Variants of a minibinder against a bacterial DUF1697 domain-containing protein

The surface that the binder covered on its target, a bacterial DUF1697 domain-containing protein, comprised a largely nonpolar patch of strand and helix residues flanked by glycine-containing loops. The 63-residue minibinder met it mainly through helices 1 and 4. All structures and changes in binding described here were computed, and none was measured experimentally.

Target sequence: MMVYISLLRGINVGGNNLVKMEALRALYEKLKFRDVVSYVQSGNVVFRAAETNRARIADRIEDAIEGEFGHRPRVVLRTTAELRDLMARNPFARRAGIEPGKLVVTFLAGELPDEARVKLESLPKTPEEMHLHVRELFTYFPNGMGQSKLSLAAVDRALKIPGTARNWNTVSKLLALAEGLEITP

Starting binder sequence: EEDPMDYLEDDQKNELYNSIKFKYKEKTGKDVDIEELKKLSEKEMIKKYPEVAGFIEEFLELN

Computed backbone of the complex, before any changes:
């Protein structure tokens, strides 16, 4: 069985699209996923599955959530190895003065289109630093997201493919949980 | 009782409150009392300050 991390987009926000984490974990177990662990209310779930077709795994999760909860959040899927590679490729890892809580990773459901790169480069200049990778965008907010003129909504529109963002502390925790499953039978 | 605010550390909460004050002033020209914000759940903040609902939701999803 392979270890996966699924990231749900847009659940448990604004009192809408409510999903209790206990119910979400039970739903994953009904899908025959094993060793299901969730982290915080944004819908980060680490689990084992025998299936290797990622598109099918994502479709099964989205269908099940729609059937149980009445809304269909987008699911972005990664393996432990992919999350490990992402951590190793952090463009800010060796820079002094980087605050992990100000570093955001946008996980893409597919590869970044060439057109999207051009659109991102045409956004108004702000202090934020963006590093475009094949399936992830790293964004550093030197003054914090709350003081920034860079809108994640504007970034999302420029990308033209589905994605969901998490801060670096959440990414680090998800990798630790996934590694824990890799060494535990 | 599931309030996303309960999962934030104190420094993250303070960041959110200050950001709401800044964004609300930017969008509406009006001030927000941070001590009043501290008494509210996420649902209550969204209901009271709908102009910054999108920011609040993005912040909580990230963290």
């Amino acid at each position: 069985m392979m270890v996966y991390i699924s990231l749900l987009r847009g659940i448990n926000v604004g009192g809408n699209n409510l999903v209790k984490m206990e119910a979400l974990r039970a739903l994953y177990e009904k899908l025959k996923f094993r060793d299901v662990v969730s982290y915080v209310q944004s819908g980060n779930v680490v689990f084992r599955a025998a299936e290797t077709n990622r598109a099918r795994i994502a479709d099964r999760i989205e269908d099940a959530i729609e059937g149980e909860f009445g809304h269909r959040p987008r699911v972005v899927l990664r393996t432990t190895a992919e999350l490990r590679d992402l951590m190793a490729r952090n463009p800010f890892a060796r820079r002094a003065g980087i605050e992990p809580g100000k570093l955001v990773v946008t996980f893409l459901a597919g590869e970044l289109p060439d057109e999207a790169r051009v659109k991102l480069e045409s956004l108004p200049k702000t202090p934020e630093e963006m590093h475009l990778h094949v399936r992830e965008l790293f964004t550093y907010f030197p003054n914090g997201m709350g003081q920034s003129k860079l809108s994640l909504a504007a970034v999302d529109r420029a990308l033209k493919i589905p994605g969901t963002a998490r801060n670096w502390n959440t990414v680090s925790k998800l990798l630790a949980l996934a590694e824990g499953l890799e060494i535990t039978p | 009782e599931e309030d996303p605010m309960d999962y934030l550390e104190d420094d993250q909460k303070n960041e959110l409150y200050n950001s709401i004050k800044f964004k609300y002033k930017e969008k509406t020209g009006k001030d927000v009392d941070i001590e009043e914000l501290k008494k509210l759940s996420e649902k209550e903040m969204i209901k009271k300050y709908p102009e910054v609902a999108g920011f609040i939701e993005e912040f909580l999803e990230l963290n």

Each variant carried one mutation in the binder and was compared with the baseline, the best design up to that point.

K23T replaced a helix 1 lysine that lay against target Gly146 and hydrogen-bonded to the backbone of target Ser148. Predicted binding deteriorated relative to the baseline. The variant could not be placed reliably on the target, possibly because threonine was too short to reach this segment. Lysine was retained.

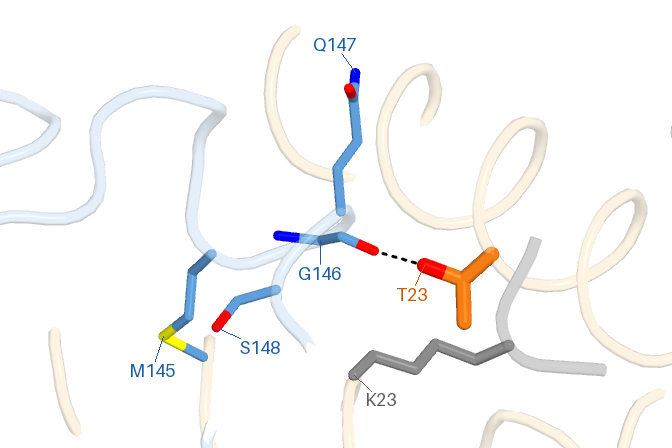
K23T beside target Gly146, Gln147 and Ser148, with the old side chain in gray, the new one in orange and target residues in blue. In every panel, a dashed line is a polar contact in that particular model; the text follows the consensus of the predictions, so the two can differ.

K43D reversed the charge of a helix 3 residue that only grazed target Gly15. Taken alone, this variant was expected to bind about as tightly as the baseline. Aspartate made the same marginal contact, suggesting that charge mattered little at this edge, and the mutation was not kept.

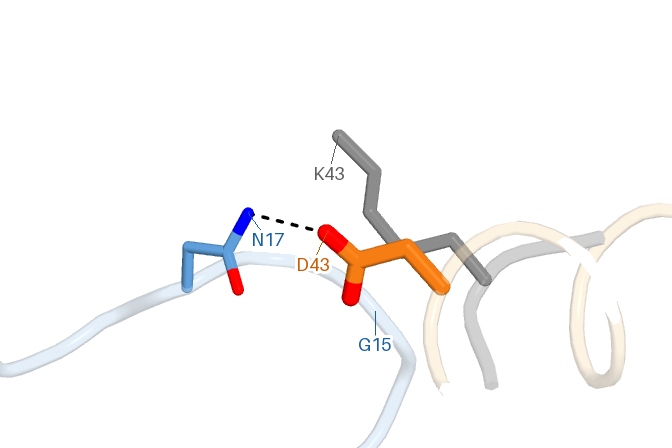
K43D near target Gly15 and Asn17.

F22R exchanged a helix 1 phenylalanine that rested on target Gln147. The modelled complex was likely no different in strength from that of the baseline. Arginine preserved the contact and added a hydrogen bond to the backbone of target Gly146, apparently without net benefit. Phenylalanine stayed.

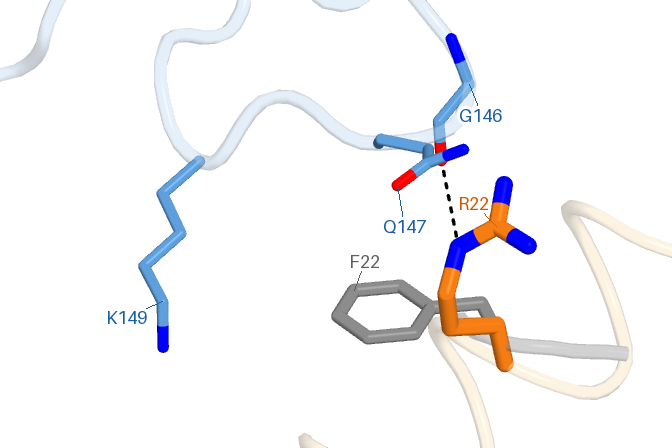
F22R with target Gly146, Gln147 and Lys149.

L62F enlarged a helix 4 leucine that nestled against target Val104, Met145, Ala165 and Arg166 while its backbone hydrogen-bonded to target Asn167. Introduced into the binder, the mutation left predicted affinity about the same. Phenylalanine traded target Arg166 for Leu152 and kept the backbone-to-backbone bond with target Asn167. The patch seemed to accept a ring without rewarding it, and the baseline stood.

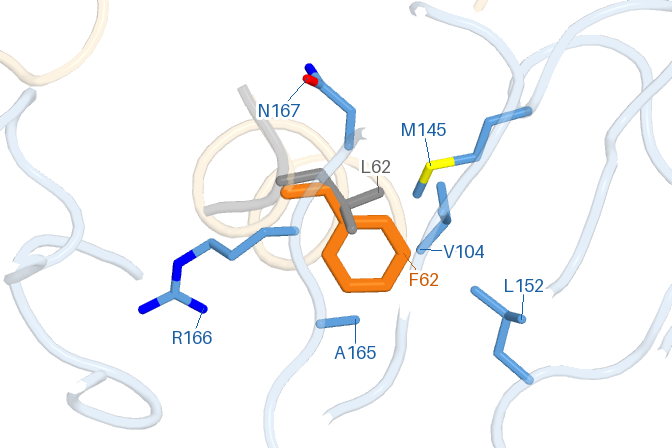
L62F among target Val104, Met145, Leu152, Ala165 and Asn167.

L62P put proline in place of the same leucine, with its nonpolar contacts and backbone pairing. Against the target, this was predicted to make for a far worse binder. No reliable bound arrangement emerged. Proline lacks an amide hydrogen and restricts the backbone, so it may have distorted the end of helix 4 and the pairing with target Asn167. It was discarded.

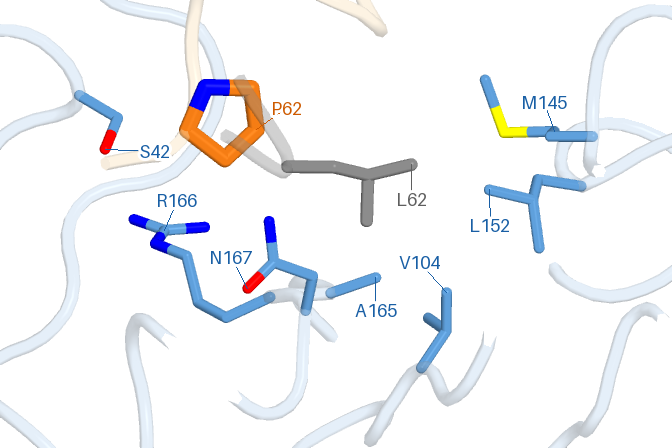
L62P laid onto the earlier design's pose, near target Val104, Met145, Ala165 and Asn167.

S19F placed an aromatic ring where a small helix 1 serine sat against target Gly146. The prediction classed this variant as affinity-lowering. Its position on the target was uncertain, but a plausible inference was that the close approach to glycine left too little room for phenylalanine. Serine was kept.

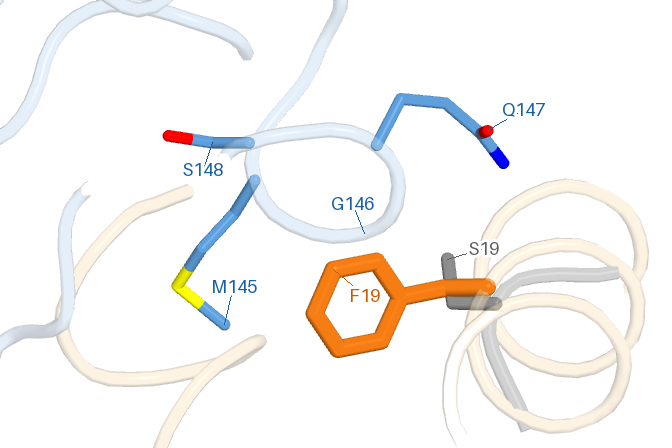
S19F superimposed on the earlier design's pose, beside target Met145, Gly146 and Gln147.

L62V shortened the leucine that contacted target Val104, Met145, Ala165 and Arg166. Predicted binding improved greatly over the baseline. Valine kept the first three contacts and both touched target Asn167 and paired with its backbone. Nearby, binder Glu58 gained hydrogen bonds to the backbones of target Leu152 and Ala153, and binder Glu61 bonded to target Thr164. The compact, beta-branched side chain may have let helix 4 settle where these glutamates could engage. L62V was carried forward.

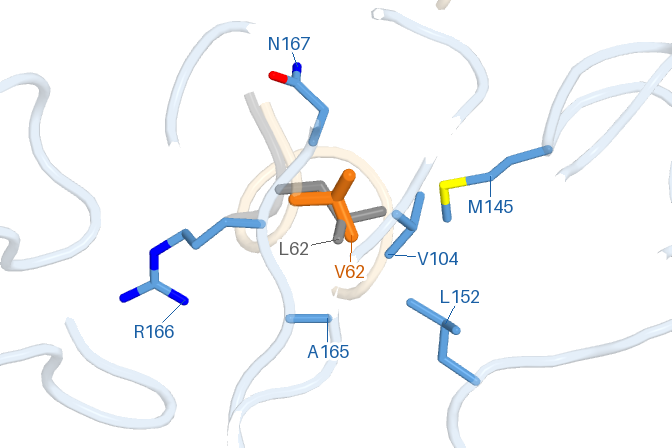
L62V among target Val104, Met145, Ala165, Arg166 and Asn167.

E42A truncated a helix 3 glutamate that touched target Val13 and hydrogen-bonded to the backbone of target Gly14. The calculations suggested that this variant might well bind more tightly than the baseline. Alanine only brushed target Gly14, and binder Glu57 lost its contact with that glycine, but binder Leu60 now reached target Val13. Removing a carboxylate, which is costly to strip of water, may have favored nonpolar contact with this loop. E42A joined L62V in the baseline.

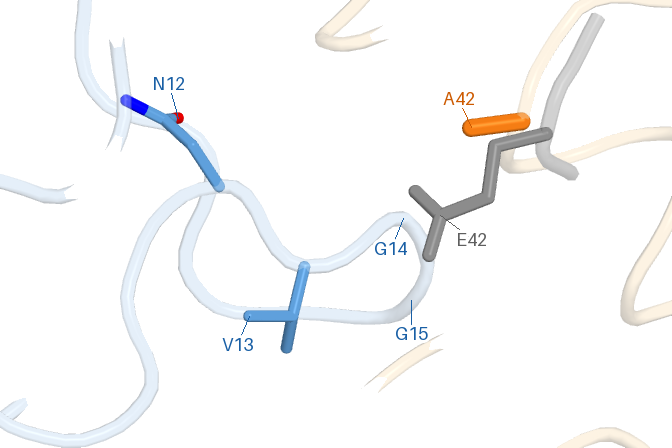
E42A beside target Asn12, Val13, Gly14 and Gly15.

K23W substituted tryptophan for the lysine that met target Gly146 and the backbone of target Ser148. The resulting complex was computed to be about as tight as that of the baseline. Tryptophan bonded to the backbone of target Gly146 and leaned on target Gln147. Binder Glu15 and Ser19 also bonded to that glycine, and binder Pro4 reached target Leu18, while binder Phe55 lost target Met145. Together with K23T, this suggested that reach mattered more than charge here. The mutation was not adopted.

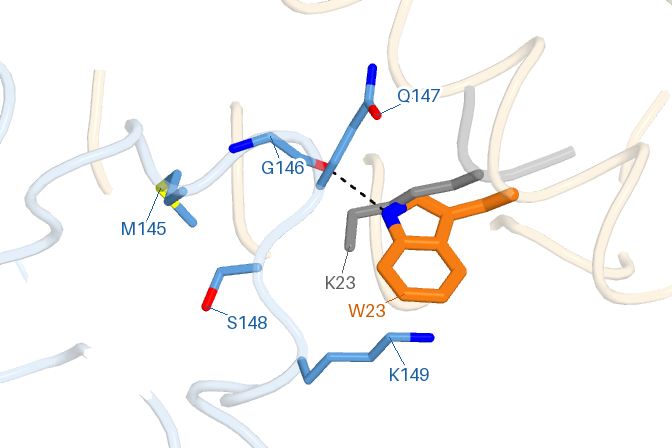
K23W with target Met145, Gly146, Gln147 and Ser148.

F22N introduced a small amide in place of the ring lying on target Gln147. Predicted affinity was conserved. Asparagine gave up that contact and hydrogen-bonded to the backbone of target Gly146. Since arginine had also been tolerated, the position appeared permissive. The baseline was unchanged.

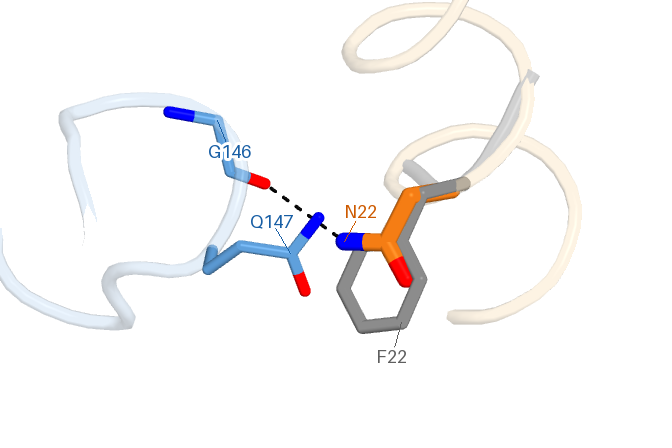
F22N next to target Gly146 and Gln147.

Y7H altered a loop tyrosine that contacted target Val40 and Gln41. In the model, this made for an essentially unchanged binder. Histidine touched only target Gln41, implying that the valine contact contributed little. Tyrosine remained.

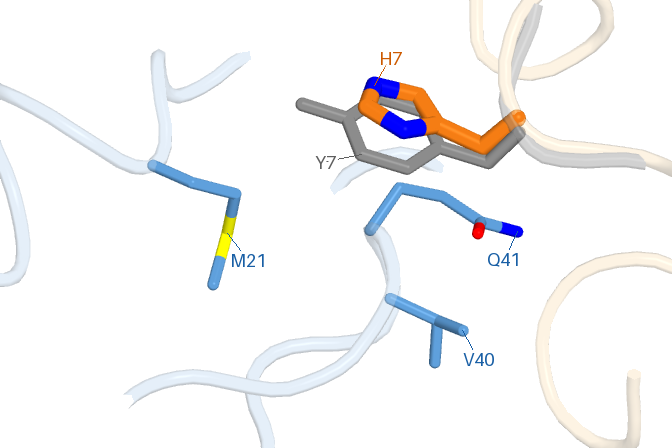
Y7H near target Met21, Val40 and Gln41.

E61M replaced a helix 4 glutamate that touched target Val13 and hydrogen-bonded to target Thr164 and the backbone of target Gly10. The variant was annotated as lowering predicted affinity. Methionine made only glancing contacts, including with target Val13, Ser42 and Thr164. These probably could not replace the carboxylate's bridge between a target loop and strand, and glutamate was retained.

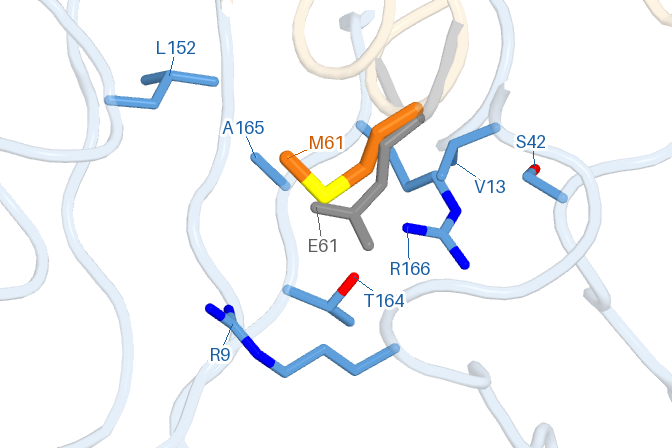
E61M among target Arg9, Val13, Ser42, Thr164 and Arg166.

V62L restored leucine where valine fitted against target Val104, Met145, Ala165 and Asn167. Predicted binding deteriorated sharply relative to the baseline. Leucine regained target Arg166 and still hydrogen-bonded to target Asn167, but no longer backbone to backbone, and binder Glu58 lost its bond to target Ala153. This supported the inference that valine seated helix 4 more favorably, and valine stayed.

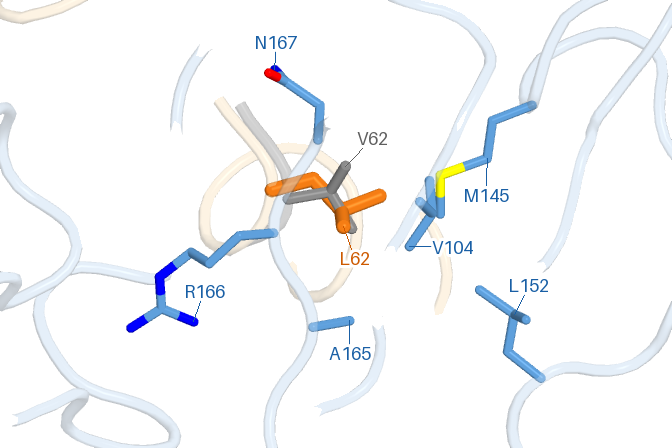
V62L with target Val104, Met145, Ala165, Arg166 and Asn167.

P50A changed a loop proline that had no persistent contact with the target. Taken alone, the mutation was expected to give tighter binding than the baseline. Alanine likewise made no lasting contact, although binder Pro4 gained one with target Leu18. The local contacts did not explain the result, and an indirect effect through loop flexibility was only a possibility. P50A was carried forward.

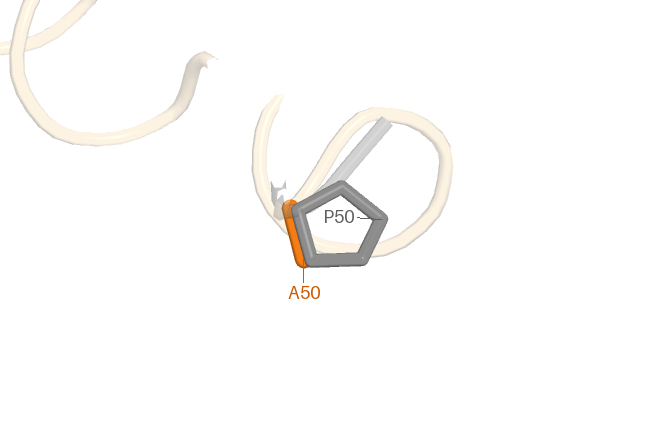
P50A in the binder, with no target residue close enough to be drawn.

Y7G removed the tyrosine side chain, which in this baseline lay against target Met21, Val40 and Gln41. The modelled complex was likely no tighter or looser than before. Glycine hydrogen-bonded through its backbone to target Gln41, while binder Pro4 and Leu60 lost their interactions with that residue. As with Y7H, tyrosine seemed dispensable, but the mutation was not kept.

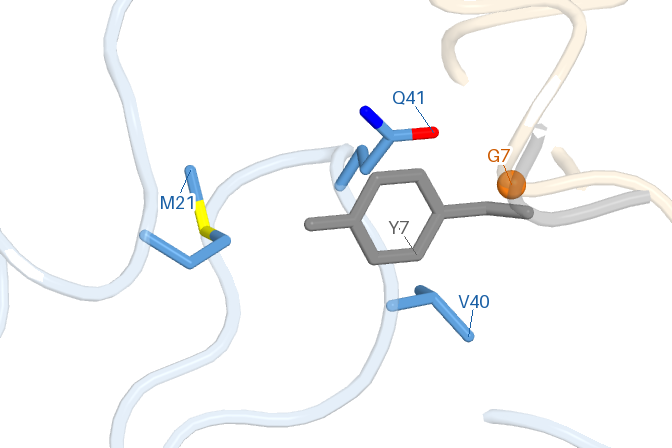
Y7G beside target Met21, Val40 and Gln41.

N63E replaced the binder's C-terminal asparagine, which hydrogen-bonded to target Asn167. Predicted affinity was severely compromised. Glutamate still bonded to that residue, while binder Pro4 lost target Gln41 and binder Tyr7 lost target Val40. Similar losses had been tolerated in the position 7 variants, so the contacts did not account for the large decline. Extra negative charge beside the terminal carboxylate may have been unfavorable. Asparagine was retained.

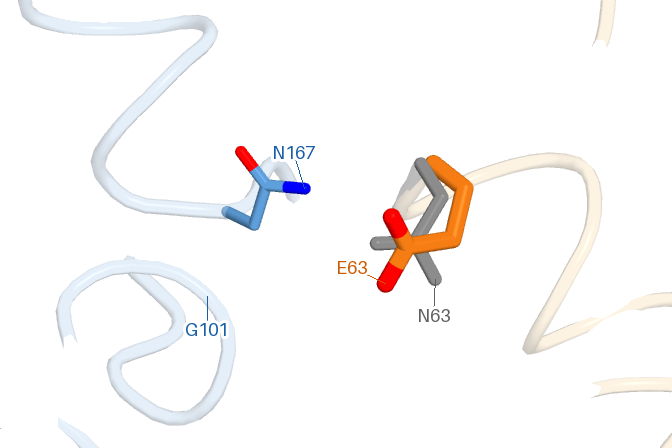
N63E near target Gly101 and Asn167.

The best design overall was E42A/P50A/L62V. It was predicted to bind far better than the starting design, and its interface was modelled with confidence.

Final binder sequence: EEDPMDYLEDDQKNELYNSIKFKYKEKTGKDVDIEELKKLSAKEMIKKYAEVAGFIEEFLEVN

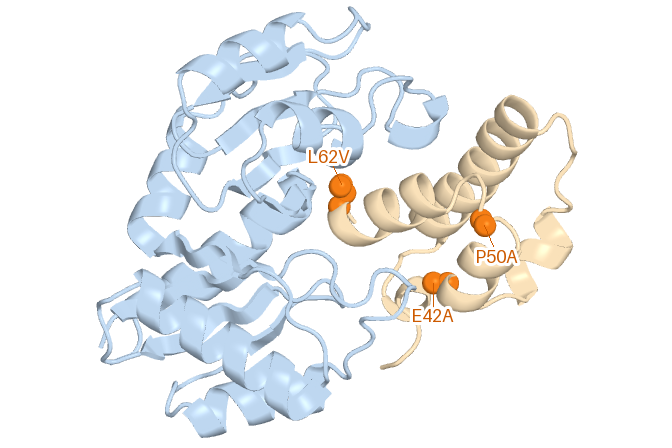
The whole final complex, with the target in pale blue, the binder in pale orange and the E42A/P50A/L62V side chains as orange spheres.

Overall, the predictions favored an interface anchored by the end of binder helix 4. Valine at position 62 suited the patch formed by target Val104, Met145 and Ala165 much better than leucine, and phenylalanine offered nothing over leucine. Around it, the preferred arrangement had binder Glu61 bridging target Gly10 and Thr164, binder Asn63 and the Val62 backbone bonding to target Asn167, and binder Glu58, which was never varied, engaging the backbones of target Leu152 and Ala153.

On binder helix 1, facing target Gly146, the predictions favored a small residue at position 19 and a long side chain at 23. Alanine was preferred at binder positions 42 and 50, whereas 7, 22 and 43 tolerated the substitutions tried. The changes they weighed against were proline or a return to leucine at 62, methionine at 61, glutamate at 63, a bulky ring at 19 and threonine at 23.